Mutating a nanobody against cold shock-like protein CspA

The starting design is a 126-residue nanobody that rests all three CDR loops on the aromatic strands and neighbouring loops of its target, cold shock-like protein CspA. All structures and outcomes here come from computation, not from experiment.

Target sequence: MDTGTVKWFNETKGFGFISPDNGGDDLFAHFSEIRGTGFKTLTDNQKVSYEVKRGPKGLQASNITPL

Starting nanobody: QVQLQESGGGLVAAGGSLRLSCAASGNSFGYYAMGWYRQAPGKERELVASIDFDGDTNYADSVKGRFTISRDNAKNTVYLAMASLKPEDTAVYYCAATSDYKDLARLLTPSGYSYWGQGTQVTVSS

Here is the predicted structure of the unmutated complex.
């Protein structure tokens, strides 16, 4: 489990990027990986926890949970 | 960290062709937007072509129909195929990458890109 901050998220397109707290490269965040009920979205600068998984174009965030 | 390394530049006669390559390091590279920029002596660095993670492309008017940007995410590589080269294409060509493209207009200016290669020289002789 890793933590980071949402750099930006586009609600209409359903994706954005997370800036890892450890200072690594920004990580792709897709709405389908957001955990919770109801409308799945993120807010710019929101703190999150996540895991890293391999997606079709490389590593991406998974199990994204608002903190 | 994403690191970028260009290759494929060189000297070519007008009307000729070259293909530039940009090798990227990093594991999330396929989701980044990429661009090629160029800078001739005494001029500002200018957009040549950009490609987002969906494969949508944008080209400077001066290169439309002659240059093609493409990407191979399996090889973490972006290409610029250049055809019908002209002396005015002479410049250092830079590869650039960014994750900061919520506003797609950012892909049209150098300030929108966070990572840059060291550049490769293309010289087109008349």
């Amino acid at each position: 489990m890793d933590t980071g901050t949402v750099k930006w998220f586009n609600e209409t397109k359903g994706f954005g990027f997370i800036s890892p707290d450890n200072g690594g490269d920004d990580l792709f965040a897709h709405f389908s990986e957001i955990r919770g009920t109801g409308f799945k979205t993120l807010t710019d600068n929101q703190k999150v926890s996540y895991e890293v998984k391999r997606g079709p174009k490389g590593l991406q965030a998974s199990n994204i949970t608002p903190l | 960290q994403v690191q970028l390394q260009e290759s494929g530049g060189g000297l070519v006669a007008a009307g000729g062709s070259l293909r530039l390559s940009c090798a990227a390091s990093g594991n999330s590279f396929g989701y980044y937007a990429m661009g090629w920029y160029r800078q001739a002596p005494g001029k500002e660095r200018e957009l040549v072509a950009s490609i987002d993670f969906d494969g949508d492309t944008n080209y400077a008017d001066s290169v439309k129909g002659r240059f093609t940007i493409s990407r191979d995410n399996a090889k973490n590589t972006v290409y610029l195929a250049m055809a019908s080269l002209k002396p005015e294409d002479t410049a250092v060509y830079y590869c650039a990458a960014t994750s900061d493209y919520k506003d797609l207009a950012r892909l049209l200016t150098p300030s929108g890109y966070s990572y840059w290669g060291q550049g490769t020289q293309v010289t087109v002789s008349s």

Numbering is sequential along each chain, with no antibody scheme. The nanobody's Y31, Y32, F53 and Y101 cover CspA's W8, F15, F17 and F28, with polar contacts around them. Each round mutates the working design, the best so far.

1. Q: CDR1's Y31 lies against CspA's F17, F28, K57, G58 and Q60, hydrogen-bonding to Q60 and the K57 backbone. What does Y31S do? A: Predicted affinity decreases. Serine keeps only the phenylalanine contacts, probably being too short for the rest, and the nanobody's V2 leaves target D25.

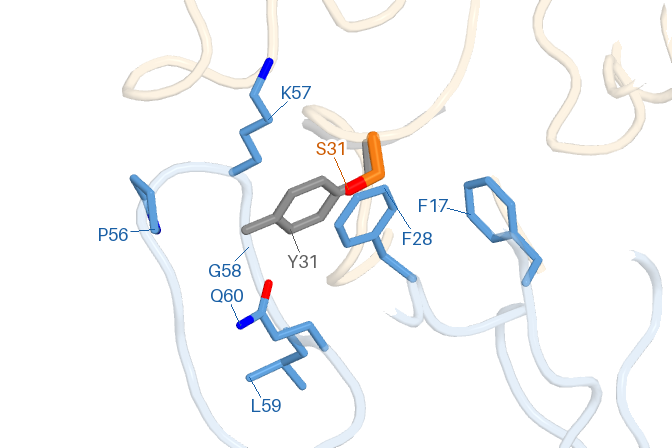
Y31S, with the old side chain gray, the new one orange, and target residues including F17, F28, K57 and Q60 blue. Here and below, any dashes link polar atoms that lie close in one sampled model; a bond that most other predictions lack is treated as absent in the text.

2. Q: In CDR3, S99 hydrogen-bonds to target K7, W8 and D26 and touches F17, while K102 meets target W8, the F9 backbone and D44. How does S99F/K102R fare? A: Predicted binding is far weaker. The nanobody cannot be placed reliably. Phenylalanine may crowd a small polar site, but the mutations' effects cannot be separated.

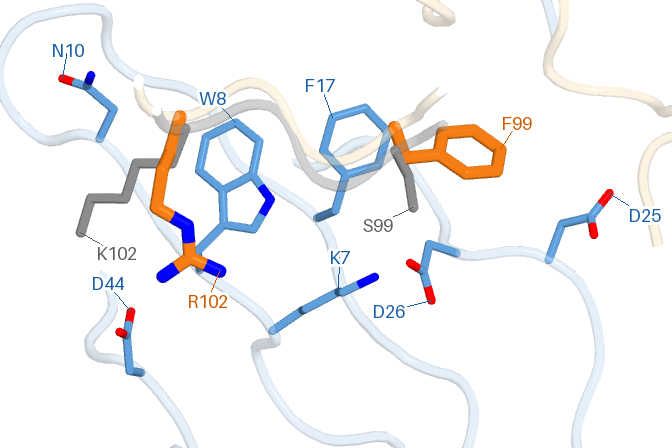
S99F/K102R near target K7, W8, D26 and D44.

3. Q: CDR3's Y101 rests against target W8, F15 and F17. What follows from Y101L? A: The variant is expected to be a weaker binder. Leucine reaches only W8, and the nanobody's D100 loses target K7. This aromatic patch seems to prefer a broad ring.

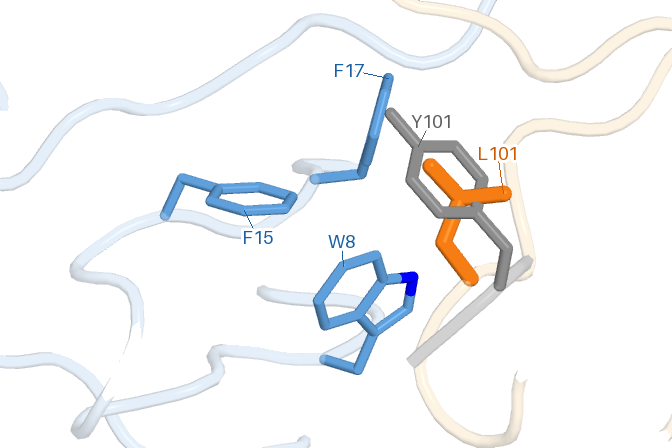
Y101L beside target W8, F15 and F17.

4. Q: What about Y101I, replacing the same ring over target W8, F15 and F17? A: Predicted affinity decreases again. Isoleucine touches all three, though the nanobody's D100 again loses target K7. Branched aliphatic chains apparently cannot match tyrosine's flat face here.

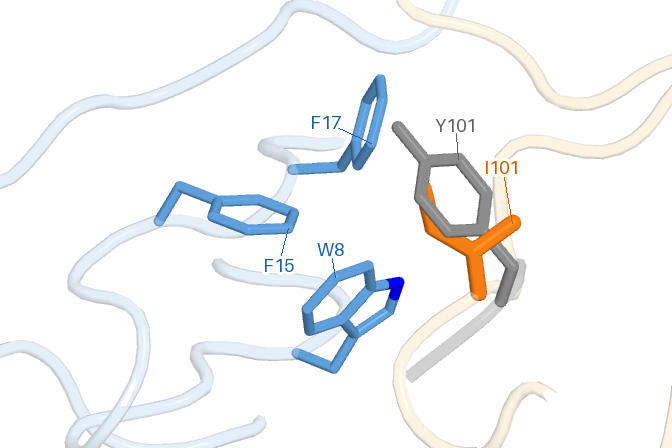
Y101I beside target W8, F15 and F17.

5. Q: The nanobody's Y31 spans target F17, F28, K57, G58 and Q60, while CDR3's L104 grazes target K13. What does Y31Q/L104Y do? A: Predicted binding is weaker. Glutamine bonds to the target's L59 backbone but loses G58, Q60 and the K57 hydrogen bond. The new tyrosine leans on K13, and the nanobody's Q1 replaces V2 against target D25. The losses at 31 may outweigh these gains, though neither mutation is tested alone.

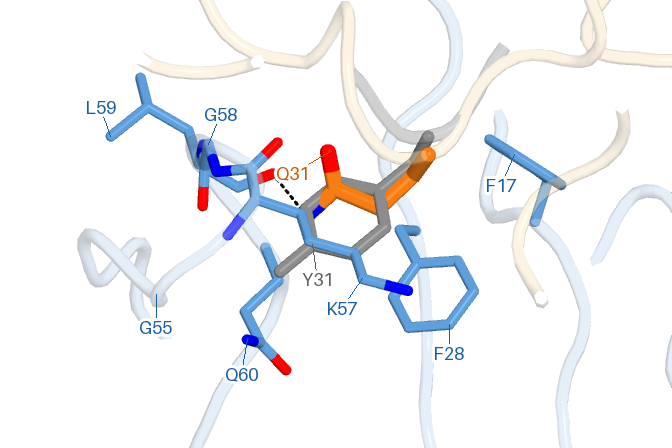
Y31Q among target F17, F28, K57, L59 and Q60.

6. Q: CDR2's F53 contacts target F15, F28 and K57. How does F53L fare? A: Predicted affinity increases, and F53L enters the working design. Leucine retains both phenylalanines, while its backbone hydrogen-bonds to K57. The nanobody's Q1 backbone also bonds to target D25. A smaller hydrophobic side chain may let the loop settle more comfortably.

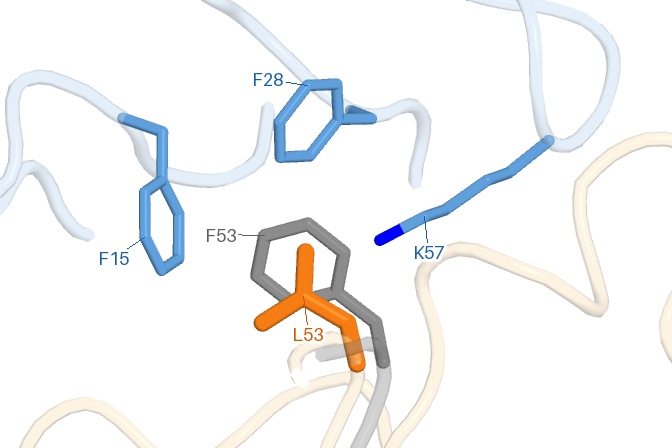
F53L beside target F15, F28 and K57.

7. Q: The nanobody's K102 lies along target W8, hydrogen-bonds to the F9 backbone and forms a salt bridge with D44. What happens with K102I? A: A weaker binder is expected. Isoleucine keeps only W8, and the missing charged tip is the likely cause. The backbone bonds gained in round 6 also disappear.

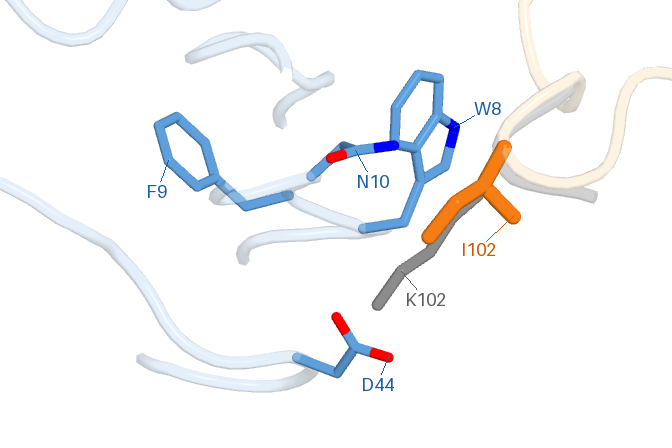
K102I near target W8, F9 and D44.

8. Q: The nanobody's Y31 combines ring contacts to target F17 and F28 with hydrogen bonds to K57 and Q60. What does Y31I do? A: Predicted affinity decreases sharply. No dependable arrangement emerges. As with serine, the position plausibly misses tyrosine's ring and far-reaching hydroxyl.

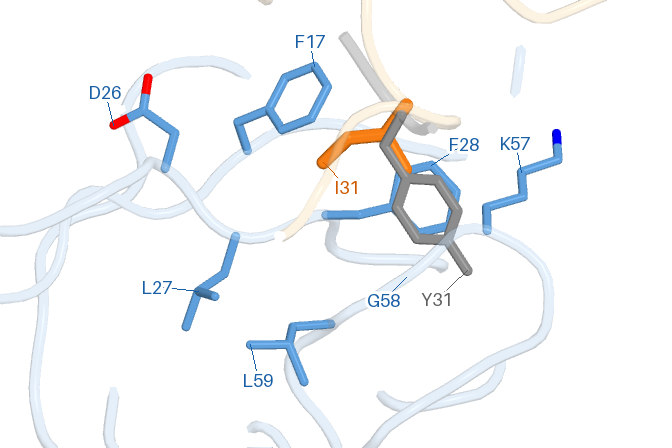
Y31I among target F17, F28, K57 and G58.

9. Q: CDR1's S28 now hydrogen-bonds to the backbone of target L59. What follows from S28G? A: Predicted binding is essentially unchanged, and the working design keeps serine. Glycine only brushes target K57 and L59, suggesting that the bond contributes little.

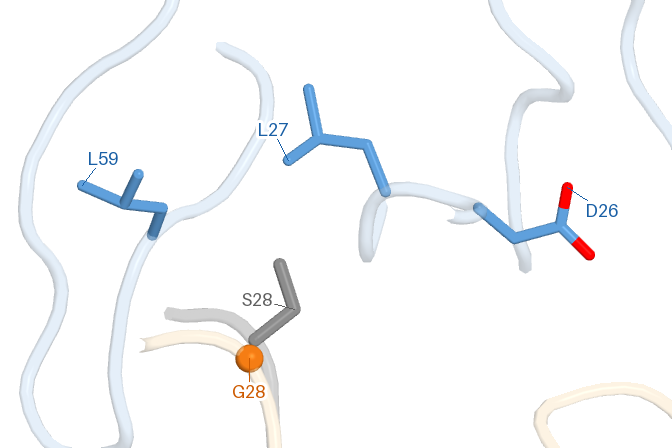
S28G near target D26, L27 and L59.

10. Q: CDR1's A33 makes no lasting contact with CspA. How does A33V fare? A: Predicted binding is stronger, so A33V joins the working design. Valine makes no lasting contact either, and the backbone bonds from round 6 are lost. The contacts do not explain the gain; valine might support the loop from within.

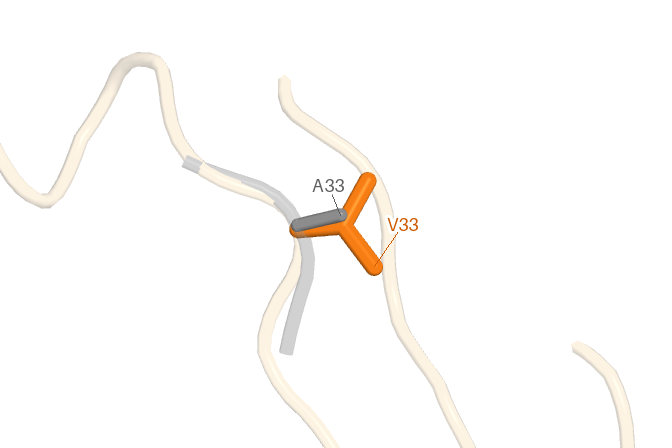
A33V, with no target residue near enough to draw.

11. Q: The nanobody's Y32 touches target F17 and hydrogen-bonds to the D26 backbone, while its D100 rests against target K7. What does Y32R/D100W do? A: This variant is expected to be a much weaker binder. Its placement is too uncertain to show contacts. Losing the ring at 32, adding bulk at 100, or both could be responsible.

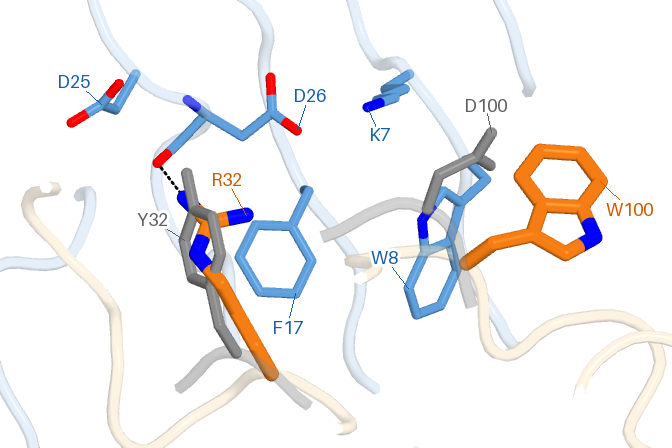
Y32R/D100W near target K7, W8, F17 and D26.

12. Q: CDR1's N27 lies against target L59, bonding backbone to backbone, and its neighbour Y31 links the target's phenylalanines to K57 and Q60. What happens with N27W/Y31Q? A: Predicted affinity decreases greatly. No trustworthy binding geometry appears. Tryptophan may disturb the backbone pairing on top of the lost tyrosine, but its share is unknown.

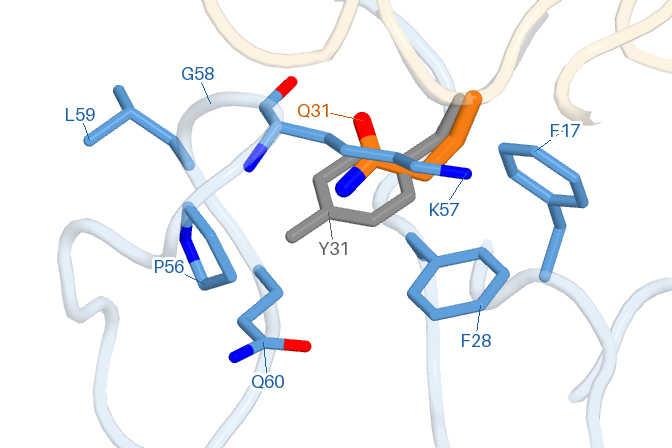
Y31Q beside target F17, F28, K57 and Q60.

13. Q: What does Y32K alone do, replacing the tyrosine that meets target F17 and the D26 backbone? A: Predicted binding is far weaker. The new contacts cannot be established. A flexible, charged chain probably substitutes poorly for a ring against F17, which would also fit the arginine in round 11.

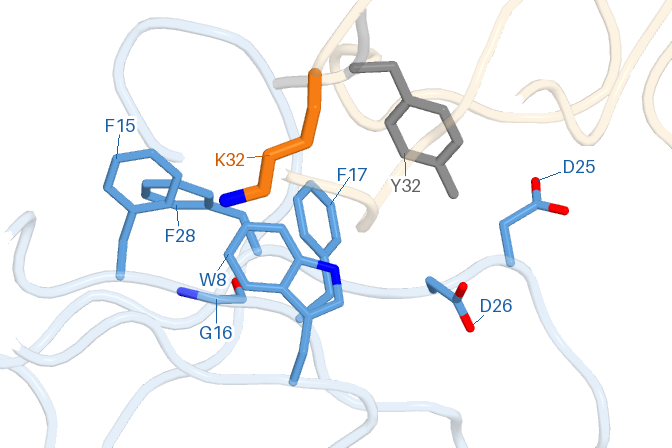
Y32K laid onto the earlier design's pose, near target W8, F17 and D26.

14. Q: The nanobody's L53 sits against target F15 and F28. How does L53G fare? A: Predicted affinity decreases. Both contacts vanish, although glycine's backbone bonds to target K57 and the nanobody's D54 gains a salt bridge to that lysine. Hydrophobic cover seems to matter more than these polar additions.

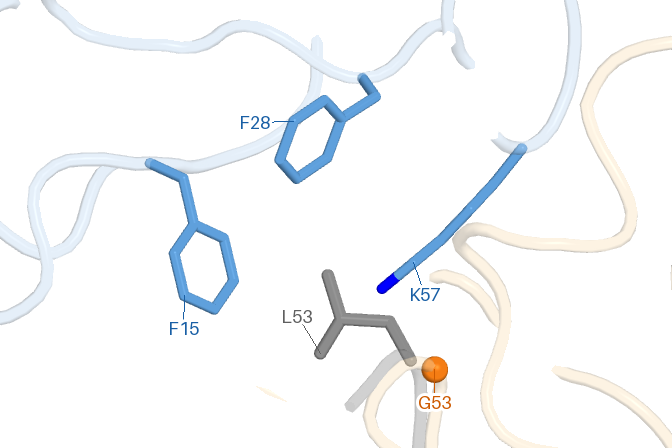
L53G beside target F15, F28 and K57.

15. Q: The nanobody's S99 nestles against target F17 and D26, bonding to K7, D26 and, through its backbone, W8. What follows from S99W? A: A much weaker binder is expected. The complex has no reliable arrangement. Tryptophan probably overfills the site and removes serine's side-chain bonds, as phenylalanine may in round 2.

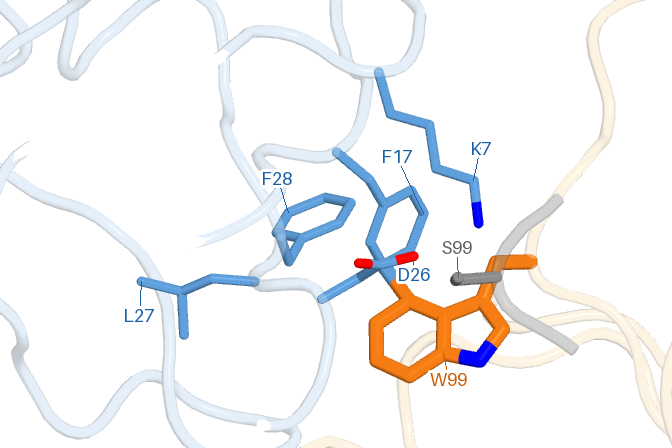
S99W among target K7, F17, D26 and F28.

16. Q: The nanobody's S28 now only skims target D26, L27 and L59, and CDR3's Y113 has no persistent target contact. What does S28T/Y113W do? A: Predicted affinity increases, and both mutations enter the working design. Threonine lightly touches the same residues plus target D25, while tryptophan gains no persistent contact. These contacts do not explain the improvement, and neither mutation can be credited alone.

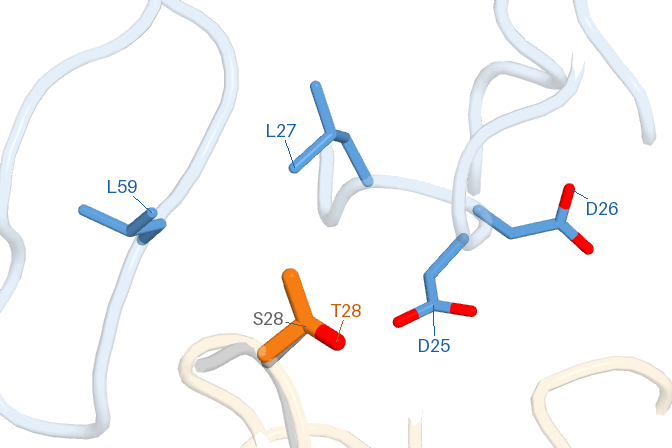
S28T near target D25, D26, L27 and L59.

The best design overall carries S28T/A33V/F53L/Y113W. Its predicted binding is far stronger than the starting design's, and its interface is modelled with confidence.

Final nanobody: QVQLQESGGGLVAAGGSLRLSCAASGNTFGYYVMGWYRQAPGKERELVASIDLDGDTNYADSVKGRFTISRDNAKNTVYLAMASLKPEDTAVYYCAATSDYKDLARLLTPSGWSYWGQGTQVTVSS

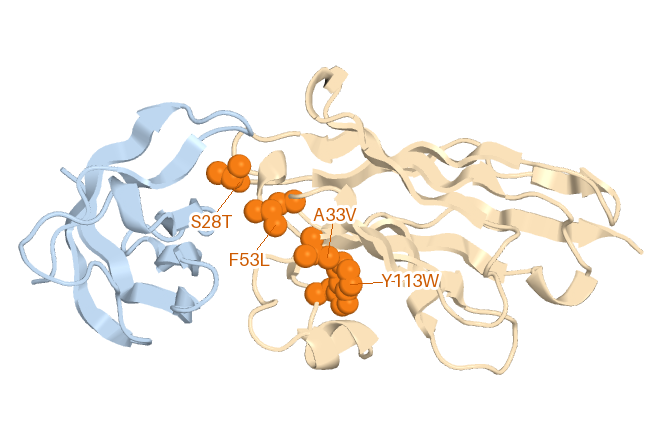
The final complex, with CspA pale blue, the nanobody pale orange and the side chains changed from the start as orange spheres.

The predictions favor a binder that covers CspA's aromatic face with tyrosines at 31, 32 and 101, the first two also supplying hydrogen bonds. Position 53 suits a medium hydrophobic side chain against target F15 and F28, with leucine ahead of both phenylalanine and glycine. A small polar serine suits 99, and lysine at 102 joins contact with target W8 to a salt bridge with D44. Further predicted gains lie outside this core, in valine at 33 and the threonine and tryptophan pair at 28 and 113. The predictions argue against replacing the interface tyrosines with nonaromatic residues, putting bulk at 99, removing the charge at 102 or stripping the side chain from 53.